Side-chain changes in a nanobody directed at a bacterial DUF1330 protein

The starting design is a nanobody of 123 residues that sits against a largely helical face of its target, a bacterial DUF1330 domain-containing protein. All structures and binding outcomes here come from computation, and none has been measured. Residues are numbered sequentially along each chain, not by an antibody scheme.

Target: MATYLVGHIRIKDAILWQQYVDGVRESLRAFAAEVVFRGAKTAVLAGEHPYEQVVLIHFADQAMLQQWFSSQEYQSLIPLRDRAAEVMIASYEG

Starting design: QVQLVESGGGLVQAGGSLRLSCAASESLSSFATLGWFRQAPGPEREFVATITYDDGTTYYRNSVKGRFTISRDNAKNTVYLQMNNMKPEDTAVYYCAAFRKLTTKSRSGEVYWGQGTQVTVSS

Here is the predicted structure of the unmutated complex.
């Protein structure tokens, strides 16, 4: 079943964030994953949502997402990620 | 308006060295992070090296780690990129970038870019 990662982002340092994004692109190459959407929030129409940007990444299934997320290539980027932004990352099936 | 001016680009033989400079029009202390990016022929600009102002933490792209060194001279408002053991794949336009420290609690900072300096590595 197709799996999607949804990342919500509030950027703290745009230079470090661009560095993180480049590193994520490299880390995804072996996992047949695709960034399918990036966007900036324009409004909160209902509820509370403090994040400013969103990314949507497609994976073939949950196992592929878990292999990527647990990979050394991605895990090594986490200190940079946390310095660059506040994030909430979740996965979904559909 | 913040200006970043790169210099030191040019032609170099493979295995050679080159030092890039980026002079800022104001104190480096007004920036949270400074860095170098490059763009080879093609559309994408890639990260090379960054340095955080407050603690001096450096980050490098894997392909340049051990060959390139980012540094700064706060008195001259200048950031450097020392490039050693250069390879043809290092050929690119190199850009200096700076991220301004946030001035209010919920505002995004500003990013400034230089105009770029060409670096060409001949085989």
């Amino acid at each position: 079943m197709a799996t999607y990662l949804v990342g919500h982002i509030r950027i703290k340092d745009a230079i470090l964030w661009q560095q993180y994004v480049d590193g994520v692109r490299e880390s995804l190459r072996a996992f047949a994953a695709e960034v399918v959407f990036r966007g900036a929030k324009t409004a909160v129409l209902a509820g509370e949502h403090p994040y400013e940007q969103v990314v949507l990444i497609h994976f073939a299934d949950q196992a592929m997402l878990q292999q990527w997320f647990s990979s050394q290539e991605y895990q090594s980027l986490i200190p940079l990620r946390d310095r660059a932004a506040e994030v909430m990352i979740a996965s979904y099936e559909g | 308006q913040v200006q970043l001016v790169e210099s030191g680009g040019g032609l170099v033989q493979a295995g050679g060295s080159l030092r890039l400079s980026c002079a800022a029009s104001e104190s480096l202390s007004s920036f949270a992070t400074l860095g170098w990016f490059r763009q080879a022929p093609g559309p994408e600009r890639e990260f090379v090296a960054t340095i955080t102002y407050d603690d001096g933490t450096t980050y490098y792209r894997n392909s340049v780690k051990g060959r390139f060194t980012i540094s700064r001279d706060n008195a001259k408002n200048t950031v450097y990129l020392q490039m050693n053991n250069m390879k043809p794949e290092d050929t690119a336009v190199y850009y200096c970038a700076a991220f301004r420290k946030l001035t209010t609690k919920s505002r995004s900072g500003e990013v400034y870019w230089g105009q770029g300096t060409q670096v060409t590595v001949s085989s």

The binder surrounds the target's I15 with T33 from CDR1, F37 from the framework, and F99 and V111 from CDR3. T33 also hydrogen-bonds to the target's D13 and packs against its L16. Further along the helix, the binder's T50 hydrogen-bonds to the target's Q19, F47 and Y59 lie against that glutamine, and R61 forms a salt bridge with the target's E26. In CDR2, T52, D55 and T57 converge on the target's R83. Each mutant is made from, and compared with, the baseline, which is the best design so far.

After K105->P/G109->S, the binder is predicted to bind more loosely. Neither CDR3 residue has a steady contact with the target beforehand, and the mutant cannot be placed reliably, so contacts offer no explanation. Proline restricts the backbone, as does the loss of glycine, and either could alter the loop.

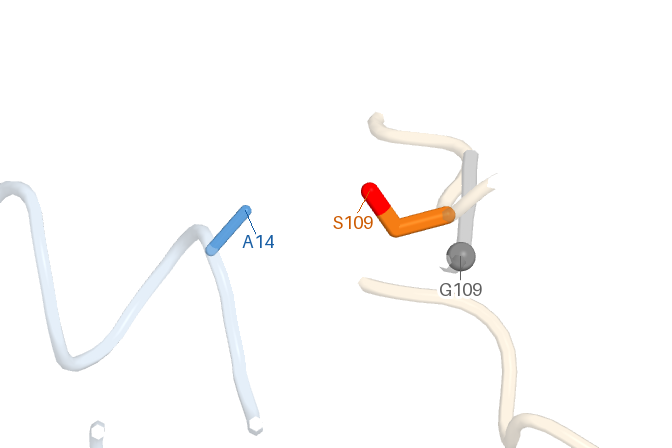
G109->S near the target's A14, with the old side chain in gray, the new one in orange and target residues in blue. Here and below, any dashes link polar atoms that lie close in one sampled model; only those that persist from model to model count as bonds in the text.

The next mutant is D55->Q/T57->R/Y59->W, and its predicted hold on the target is neither tighter nor looser. The salt bridge from position 55 to the target's R83 dwindles to a faint touch, and R57 replaces a hydrogen bond with a positive charge near that same arginine. W59 keeps the tyrosine's packing on the target's L16, Q19 and L80 and also reaches R83. The broader ring may offset the poorer charge match, or these polar contacts may matter little.

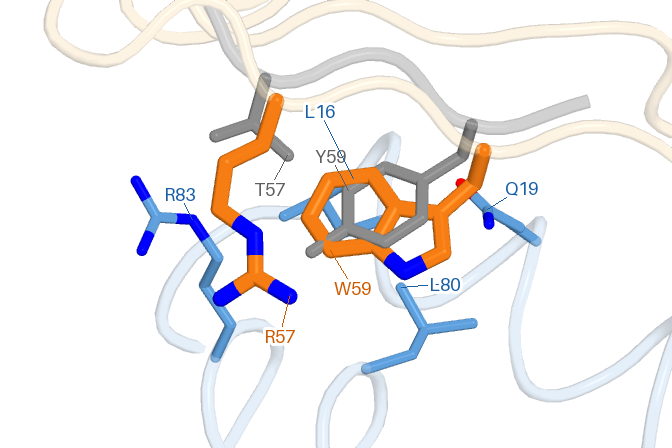
Y59->W and T57->R beside the target's L16, Q19, L80 and R83.

The binder is given T52->P/Y59->I, and the predicted outcome is a steep decline in binding. No dependable pose emerges. Proline cannot offer the hydroxyl of T52, which hydrogen-bonds to the target's R83, and isoleucine is a short, branched substitute for a ring that spans three target residues. Either loss could be responsible.

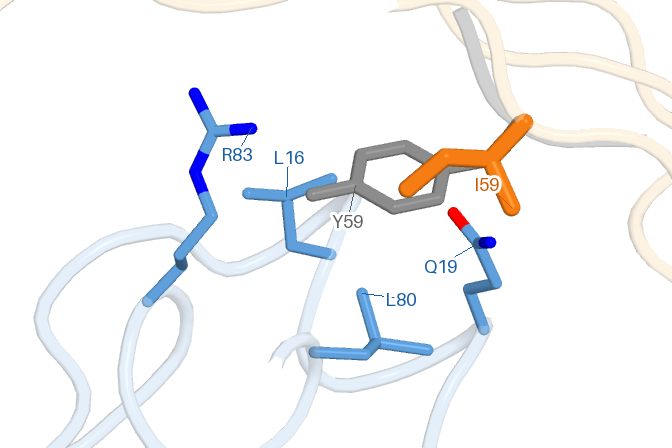
Y59->I beside the target's L16, Q19, L80 and R83.

With T50->D/T57->I/A97->Q, the binder is expected to bind far more loosely. In the baseline, the two threonines hydrogen-bond to the target's Q19 and R83 respectively, while A97 grazes its I15. The mutant's position is uncertain, but a charge at 50 or a longer polar side chain at 97 may be hard to accommodate near the center of the interface.

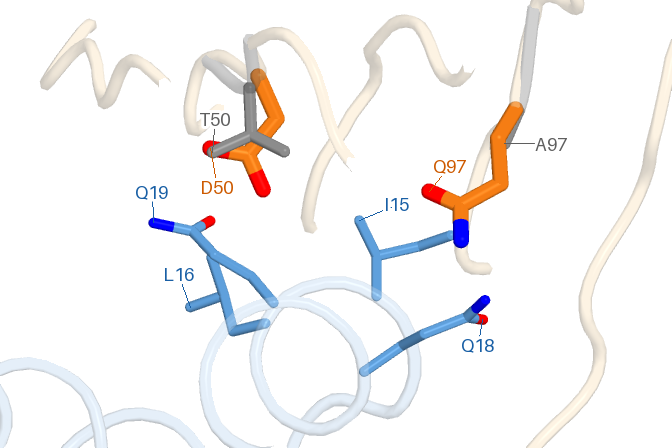
T50->D and A97->Q, laid onto the baseline pose, with the target's I15, L16, Q18 and Q19.

For T33->I/F99->L, the computed hold is much looser. T33 combines a hydrogen bond to the target's D13 with packing on I15 and L16, and isoleucine can supply only the packing. Leucine also removes the ring that covers the target's K12 through I15. Without a trustworthy pose, the two effects cannot be separated.

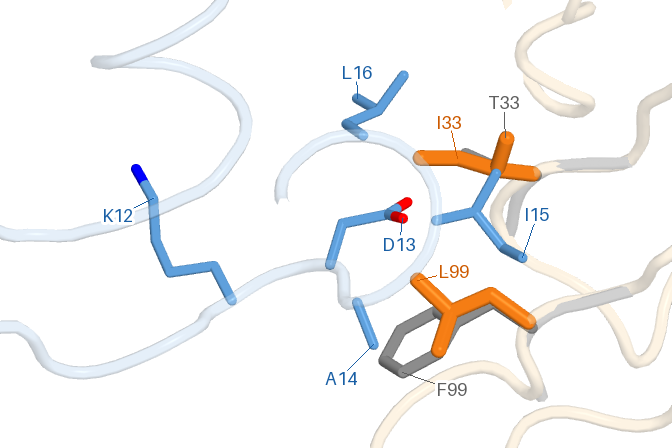
F99->L and T33->I, laid onto the baseline pose, with the target's K12 through L16.

The changes A32->K/D55->W bring a predicted decline, and the binder's placement becomes doubtful. A32 lies just within reach of the target's D13. Lysine might seem a natural partner for that acid, but it is long and would also approach the target's positive K12. Tryptophan, meanwhile, gives up the salt bridge to the target's R83.

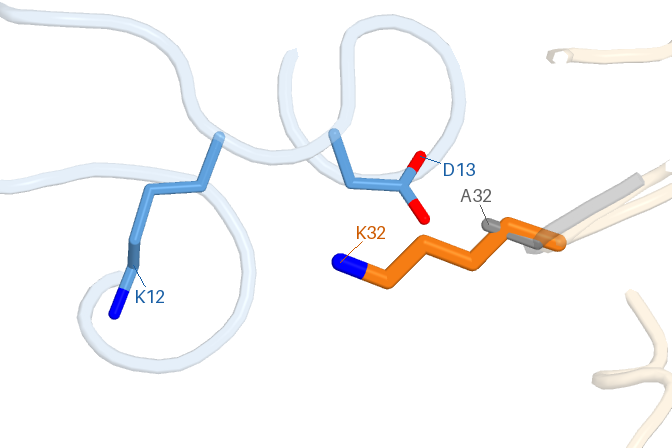
A32->K near the target's K12 and D13.

After T57->S/Y59->L/F99->Y, the modelled binding is weaker. Serine retains a hydroxyl that could reach the target's R83, and tyrosine retains a ring for its K12 through I15, whereas leucine removes the aromatic surface over its L16, Q19 and L80. That makes position 59 a plausible cause, though the model gives no firm pose with which to check.

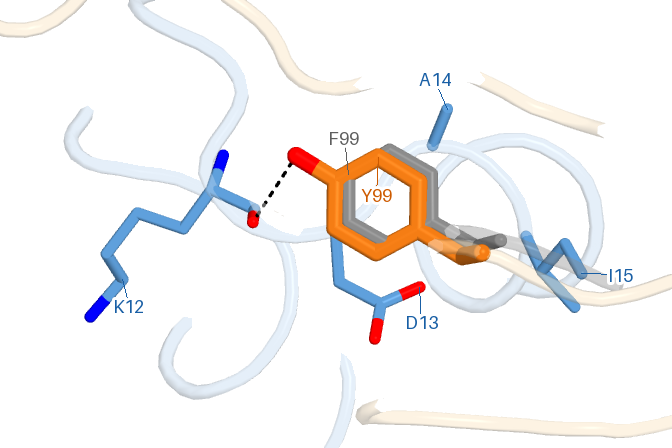
F99->Y beside the target's K12, D13, A14 and I15.

Next comes D55->W/T57->E/Y59->W, with an expected hold about equal to the baseline's. W55 makes no steady contact, but E57 takes over the salt bridge to the target's R83. W59 packs only on the target's Q19, and the binder's T52 stops packing on R83. The acid can apparently move within CDR2. Since tryptophan at 55 is tolerated here, suspicion for the decline with A32->K/D55->W shifts toward the lysine, although E57 may be compensating.

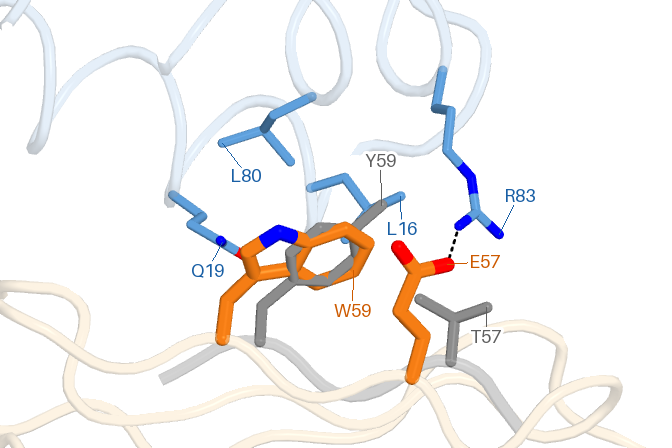
Y59->W and T57->E with the target's L16, Q19, L80 and R83.

The mutant A32->K/D55->W/S106->N shows a large predicted decline. It again puts lysine near the target's D13 and removes the acid facing its R83, and again no credible pose results. S106 has no steady contact with the target, so the contacts do not explain why adding this change deepens the loss.

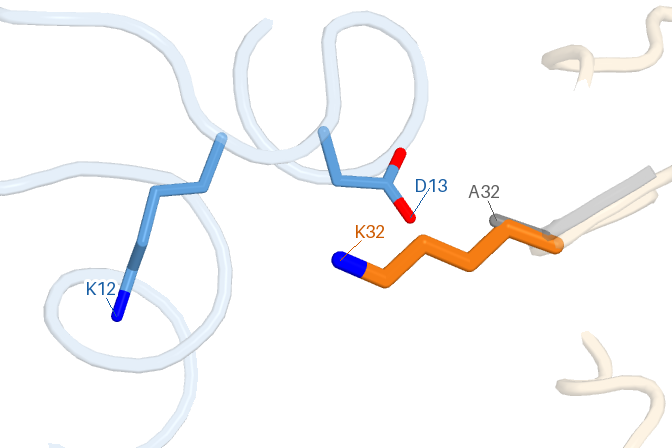
A32->K beside the target's K12 and D13.

After Y59->L/F99->R, the binder is predicted to bind much more loosely. Two rings that lie against the target are lost together, and the complex is left ill-defined. Arginine at 99 could in principle pair with the target's D13, but it would bring a long, charged side chain up against I15 and close to K12.

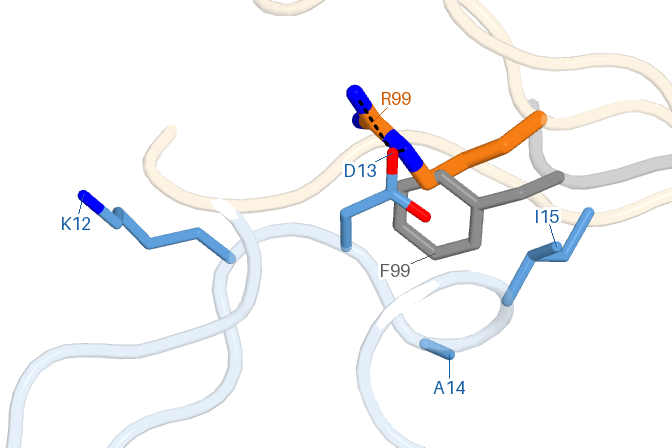
F99->R with the target's K12, D13, A14 and I15.

For T57->I/F99->S/G109->S, the predicted hold is tighter, and this mutant becomes the baseline. I57 only brushes the target's R83, giving up a hydrogen bond. S99 covers less than phenylalanine did, but it still packs on the target's I15 and adds a hydrogen bond to D13. S109, where glycine made no steady contact, packs on the target's D13 and A14 and hydrogen-bonds to the backbone of A14. Removing the ring may let CDR3 settle closer and present two hydroxyls to the start of the helix. No single change can take the credit, and both T57->I and G109->S appeared earlier in mutants that fared worse, so context matters.

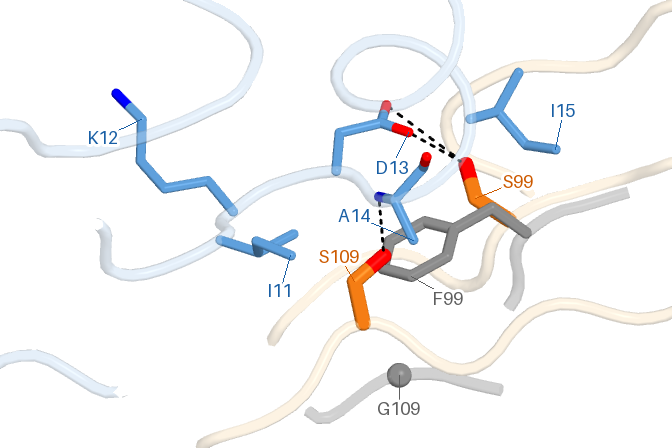
F99->S and G109->S with the target's I11 through I15.

Making Y59->F/A98->T/S99->L in this baseline gives a sharp decline in predicted binding. F59 actually touches more of the target, adding L16 and R83 to Q19 and L80, and T98 skims I15 as alanine did. L99 packs on the target's D13 and I15 but cannot form the serine's hydrogen bond. In addition, the binder's S109 loses its bond to the A14 backbone, and its L102 leaves the target's K12. Bulk at 99 may be pushing CDR3 away, a loss that extra packing elsewhere does not repay.

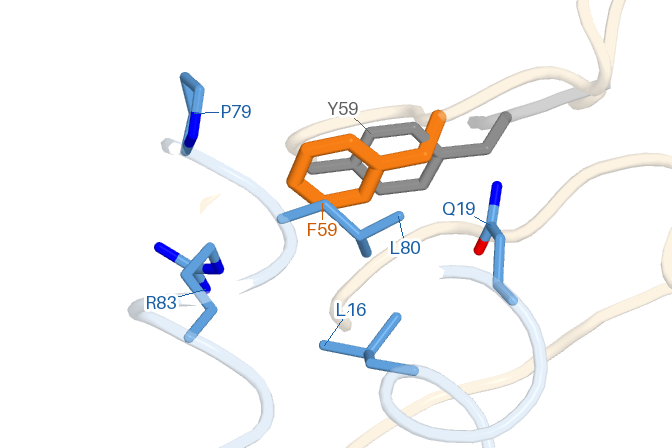
Y59->F among the target's L16, Q19, P79, L80 and R83.

After Y59->N/S109->R, the binder is expected to bind more loosely. N59 scarcely reaches the target's Q19 and loses L80. R109 abandons the target's D13 and A14, packing instead on its I11 and forming a salt bridge with its E52, while also nearing its positively charged R10. The new salt bridge seems too little to offset the repulsion and the lost contacts.

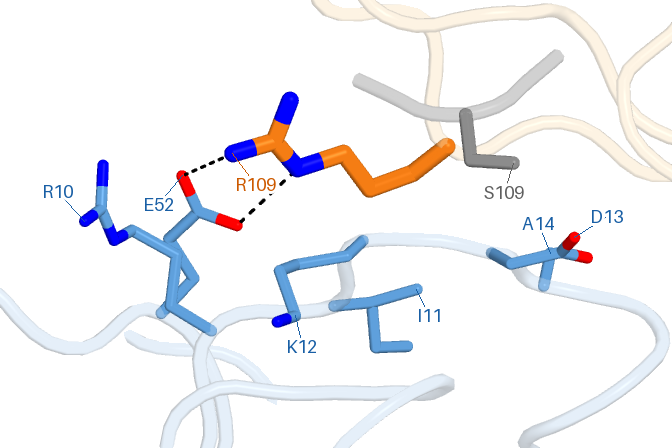
S109->R with the target's R10 through A14 and E52.

With T33->R/T50->M/Y59->I, the computed hold is far looser, and no convincing arrangement is found. Longer side chains replace the threonines that hydrogen-bond to the target's D13 and Q19, and the ring beside Q19 disappears. Both threonine sites may favor a compact hydroxyl, though three simultaneous changes leave the cause open.

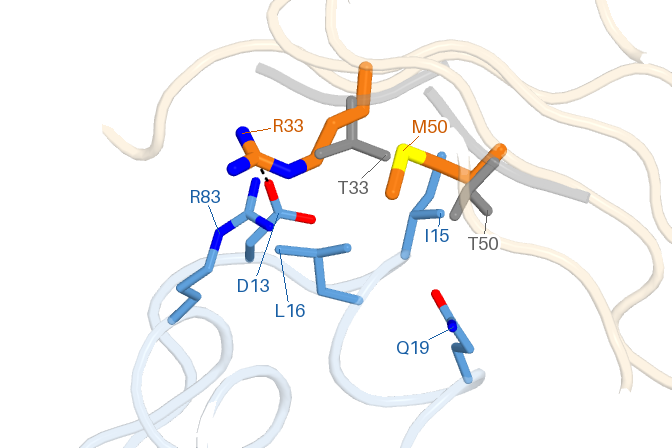
T33->R and T50->M with the target's D13, I15, L16, Q19 and R83.

The pair T33->W/I57->D produces a large predicted decline, again without a settled pose. Aspartate would appear to suit the target's R83, and glutamate was tolerated at 57. Tryptophan is the likelier problem, since it replaces a small residue fitted against the target's D13, I15 and L16 with the largest side chain of all.

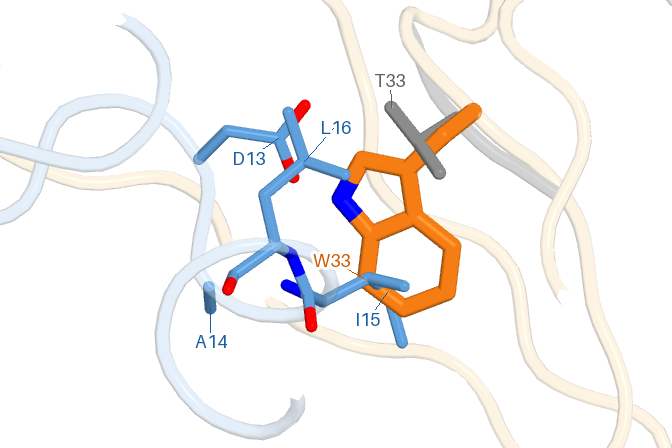
T33->W, laid onto the baseline pose, beside the target's D13 through L16.

After T50->Q/L102->F/S109->D, the binder is predicted to bind far more loosely, and its orientation is unclear. Glutamine may be too long to reproduce the bond from T50 to the target's Q19. Phenylalanine enlarges the residue resting on the target's K12, and aspartate at 109 would place a negative charge beside the target's D13. Any of these could contribute.

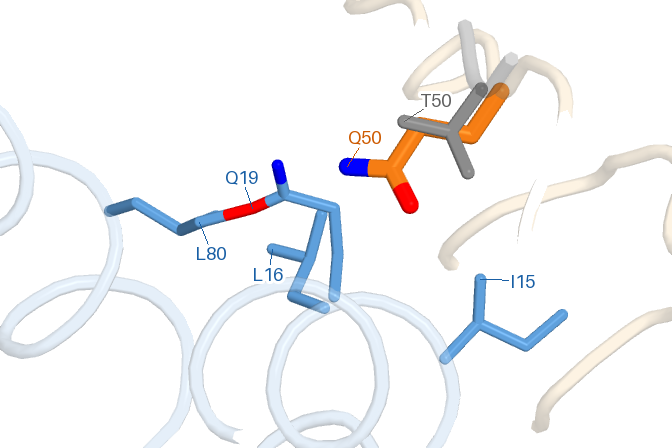
T50->Q with the target's I15, L16, Q19 and L80.

For I57->T/S99->L, the expected hold is much looser, with no reliable pose. Threonine restores the starting residue at 57, which could hydrogen-bond to the target's R83. Leucine removes the hydroxyl bonded to the target's D13. S99->L has now accompanied two large declines with different partners, which suggests that serine at 99 matters.

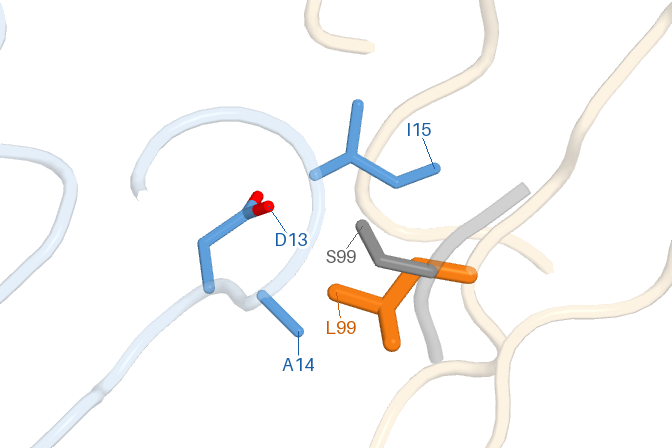
S99->L beside the target's D13, A14 and I15.

The changes I57->Y/S99->R/V111->F lead to a severe predicted decline. All three enlarge a side chain, one at the fringe near the target's R83 and two directly against its I15. The mutant cannot be positioned with any assurance, but crowding around I15 and loss of the serine's bond to D13 are reasonable explanations.

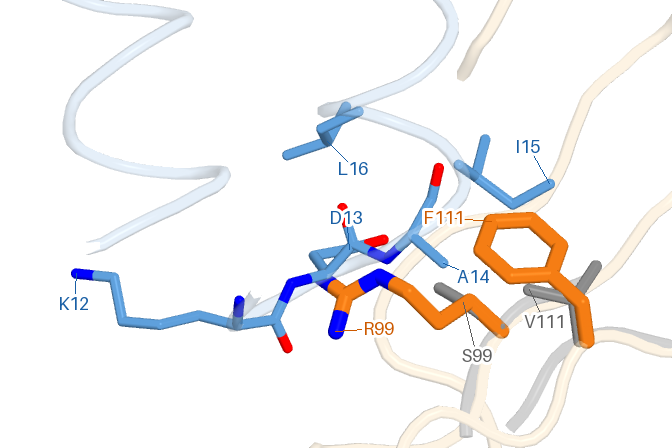
S99->R and V111->F, laid onto the baseline pose, with the target's K12 through L16.

After A32->S/V111->A, the binder is predicted to bind much more tightly, and this mutant becomes the baseline. S32 turns a glancing contact with the target's D13 into a hydrogen bond. A111 only lightly touches the target's A14 and I15, where valine packed on I15, yet the framework gains contacts. The binder's W113 now packs on I15, its F37 reaches the target's Q19, and its R61 adds a salt bridge to the target's D22. Trimming 111 may let the helix seat closer to the framework, although that effect cannot be separated from the new hydrogen bond.

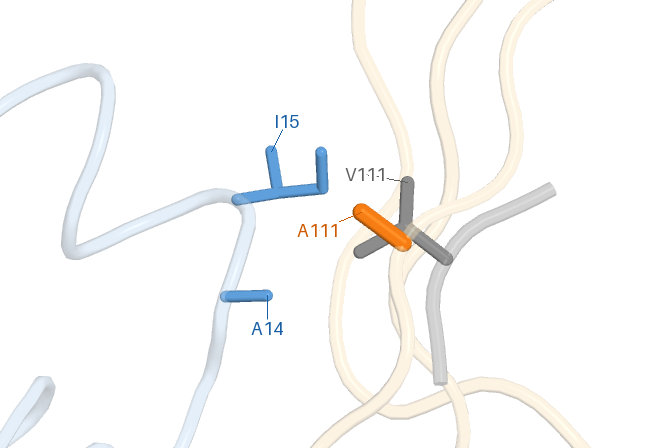
V111->A beside the target's A14 and I15.

This last baseline is the best design overall. It carries A32->S/T57->I/F99->S/G109->S/V111->A, has a confidently modelled interface, and is predicted to bind far better than the starting design.

Final design: QVQLVESGGGLVQAGGSLRLSCAASESLSSFSTLGWFRQAPGPEREFVATITYDDGITYYRNSVKGRFTISRDNAKNTVYLQMNNMKPEDTAVYYCAASRKLTTKSRSSEAYWGQGTQVTVSS

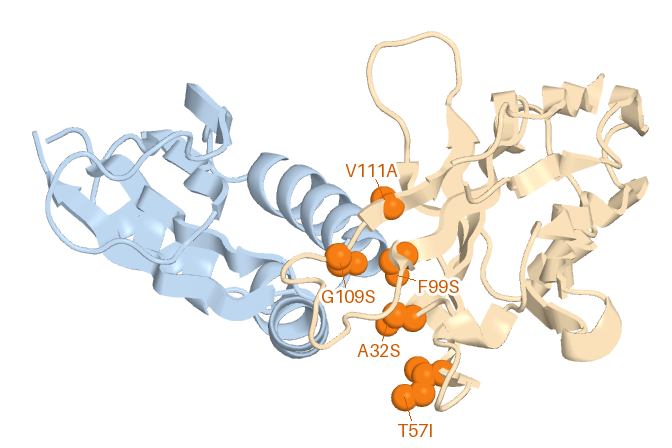
The whole final complex, with the target in pale blue, the binder in pale orange and the side chains that differ from the start as orange spheres.

The predictions favor small hydroxyl-bearing side chains around the target's D13 and A14. The binder's S32, T33 and S99 hydrogen-bond to D13, and S109 bonds to the A14 backbone. The target's I15 is best served by packing from the binder's T33, F37, A97 and W113, with small residues at 99 and 111 apparently leaving room. The target's Q19 favors threonine at binder position 50 and an aromatic ring at 59, either tyrosine or tryptophan, with F47 alongside. Complementary charges line the rim, where the binder's R61 meets the target's D22 and E26, its E44 meets R25, and its D55 meets R83, although the region around R83 tolerates considerable variation.

The predictions disfavor long or bulky replacements at binder positions 32, 33, 50 and 111, replacing the serines at 99 and 109, and giving up the ring at 59. Because every mutant combines changes, these preferences are inferences, but together they point to a close fit of short polar side chains at the start of the target's helix, supported by aromatic packing along its length.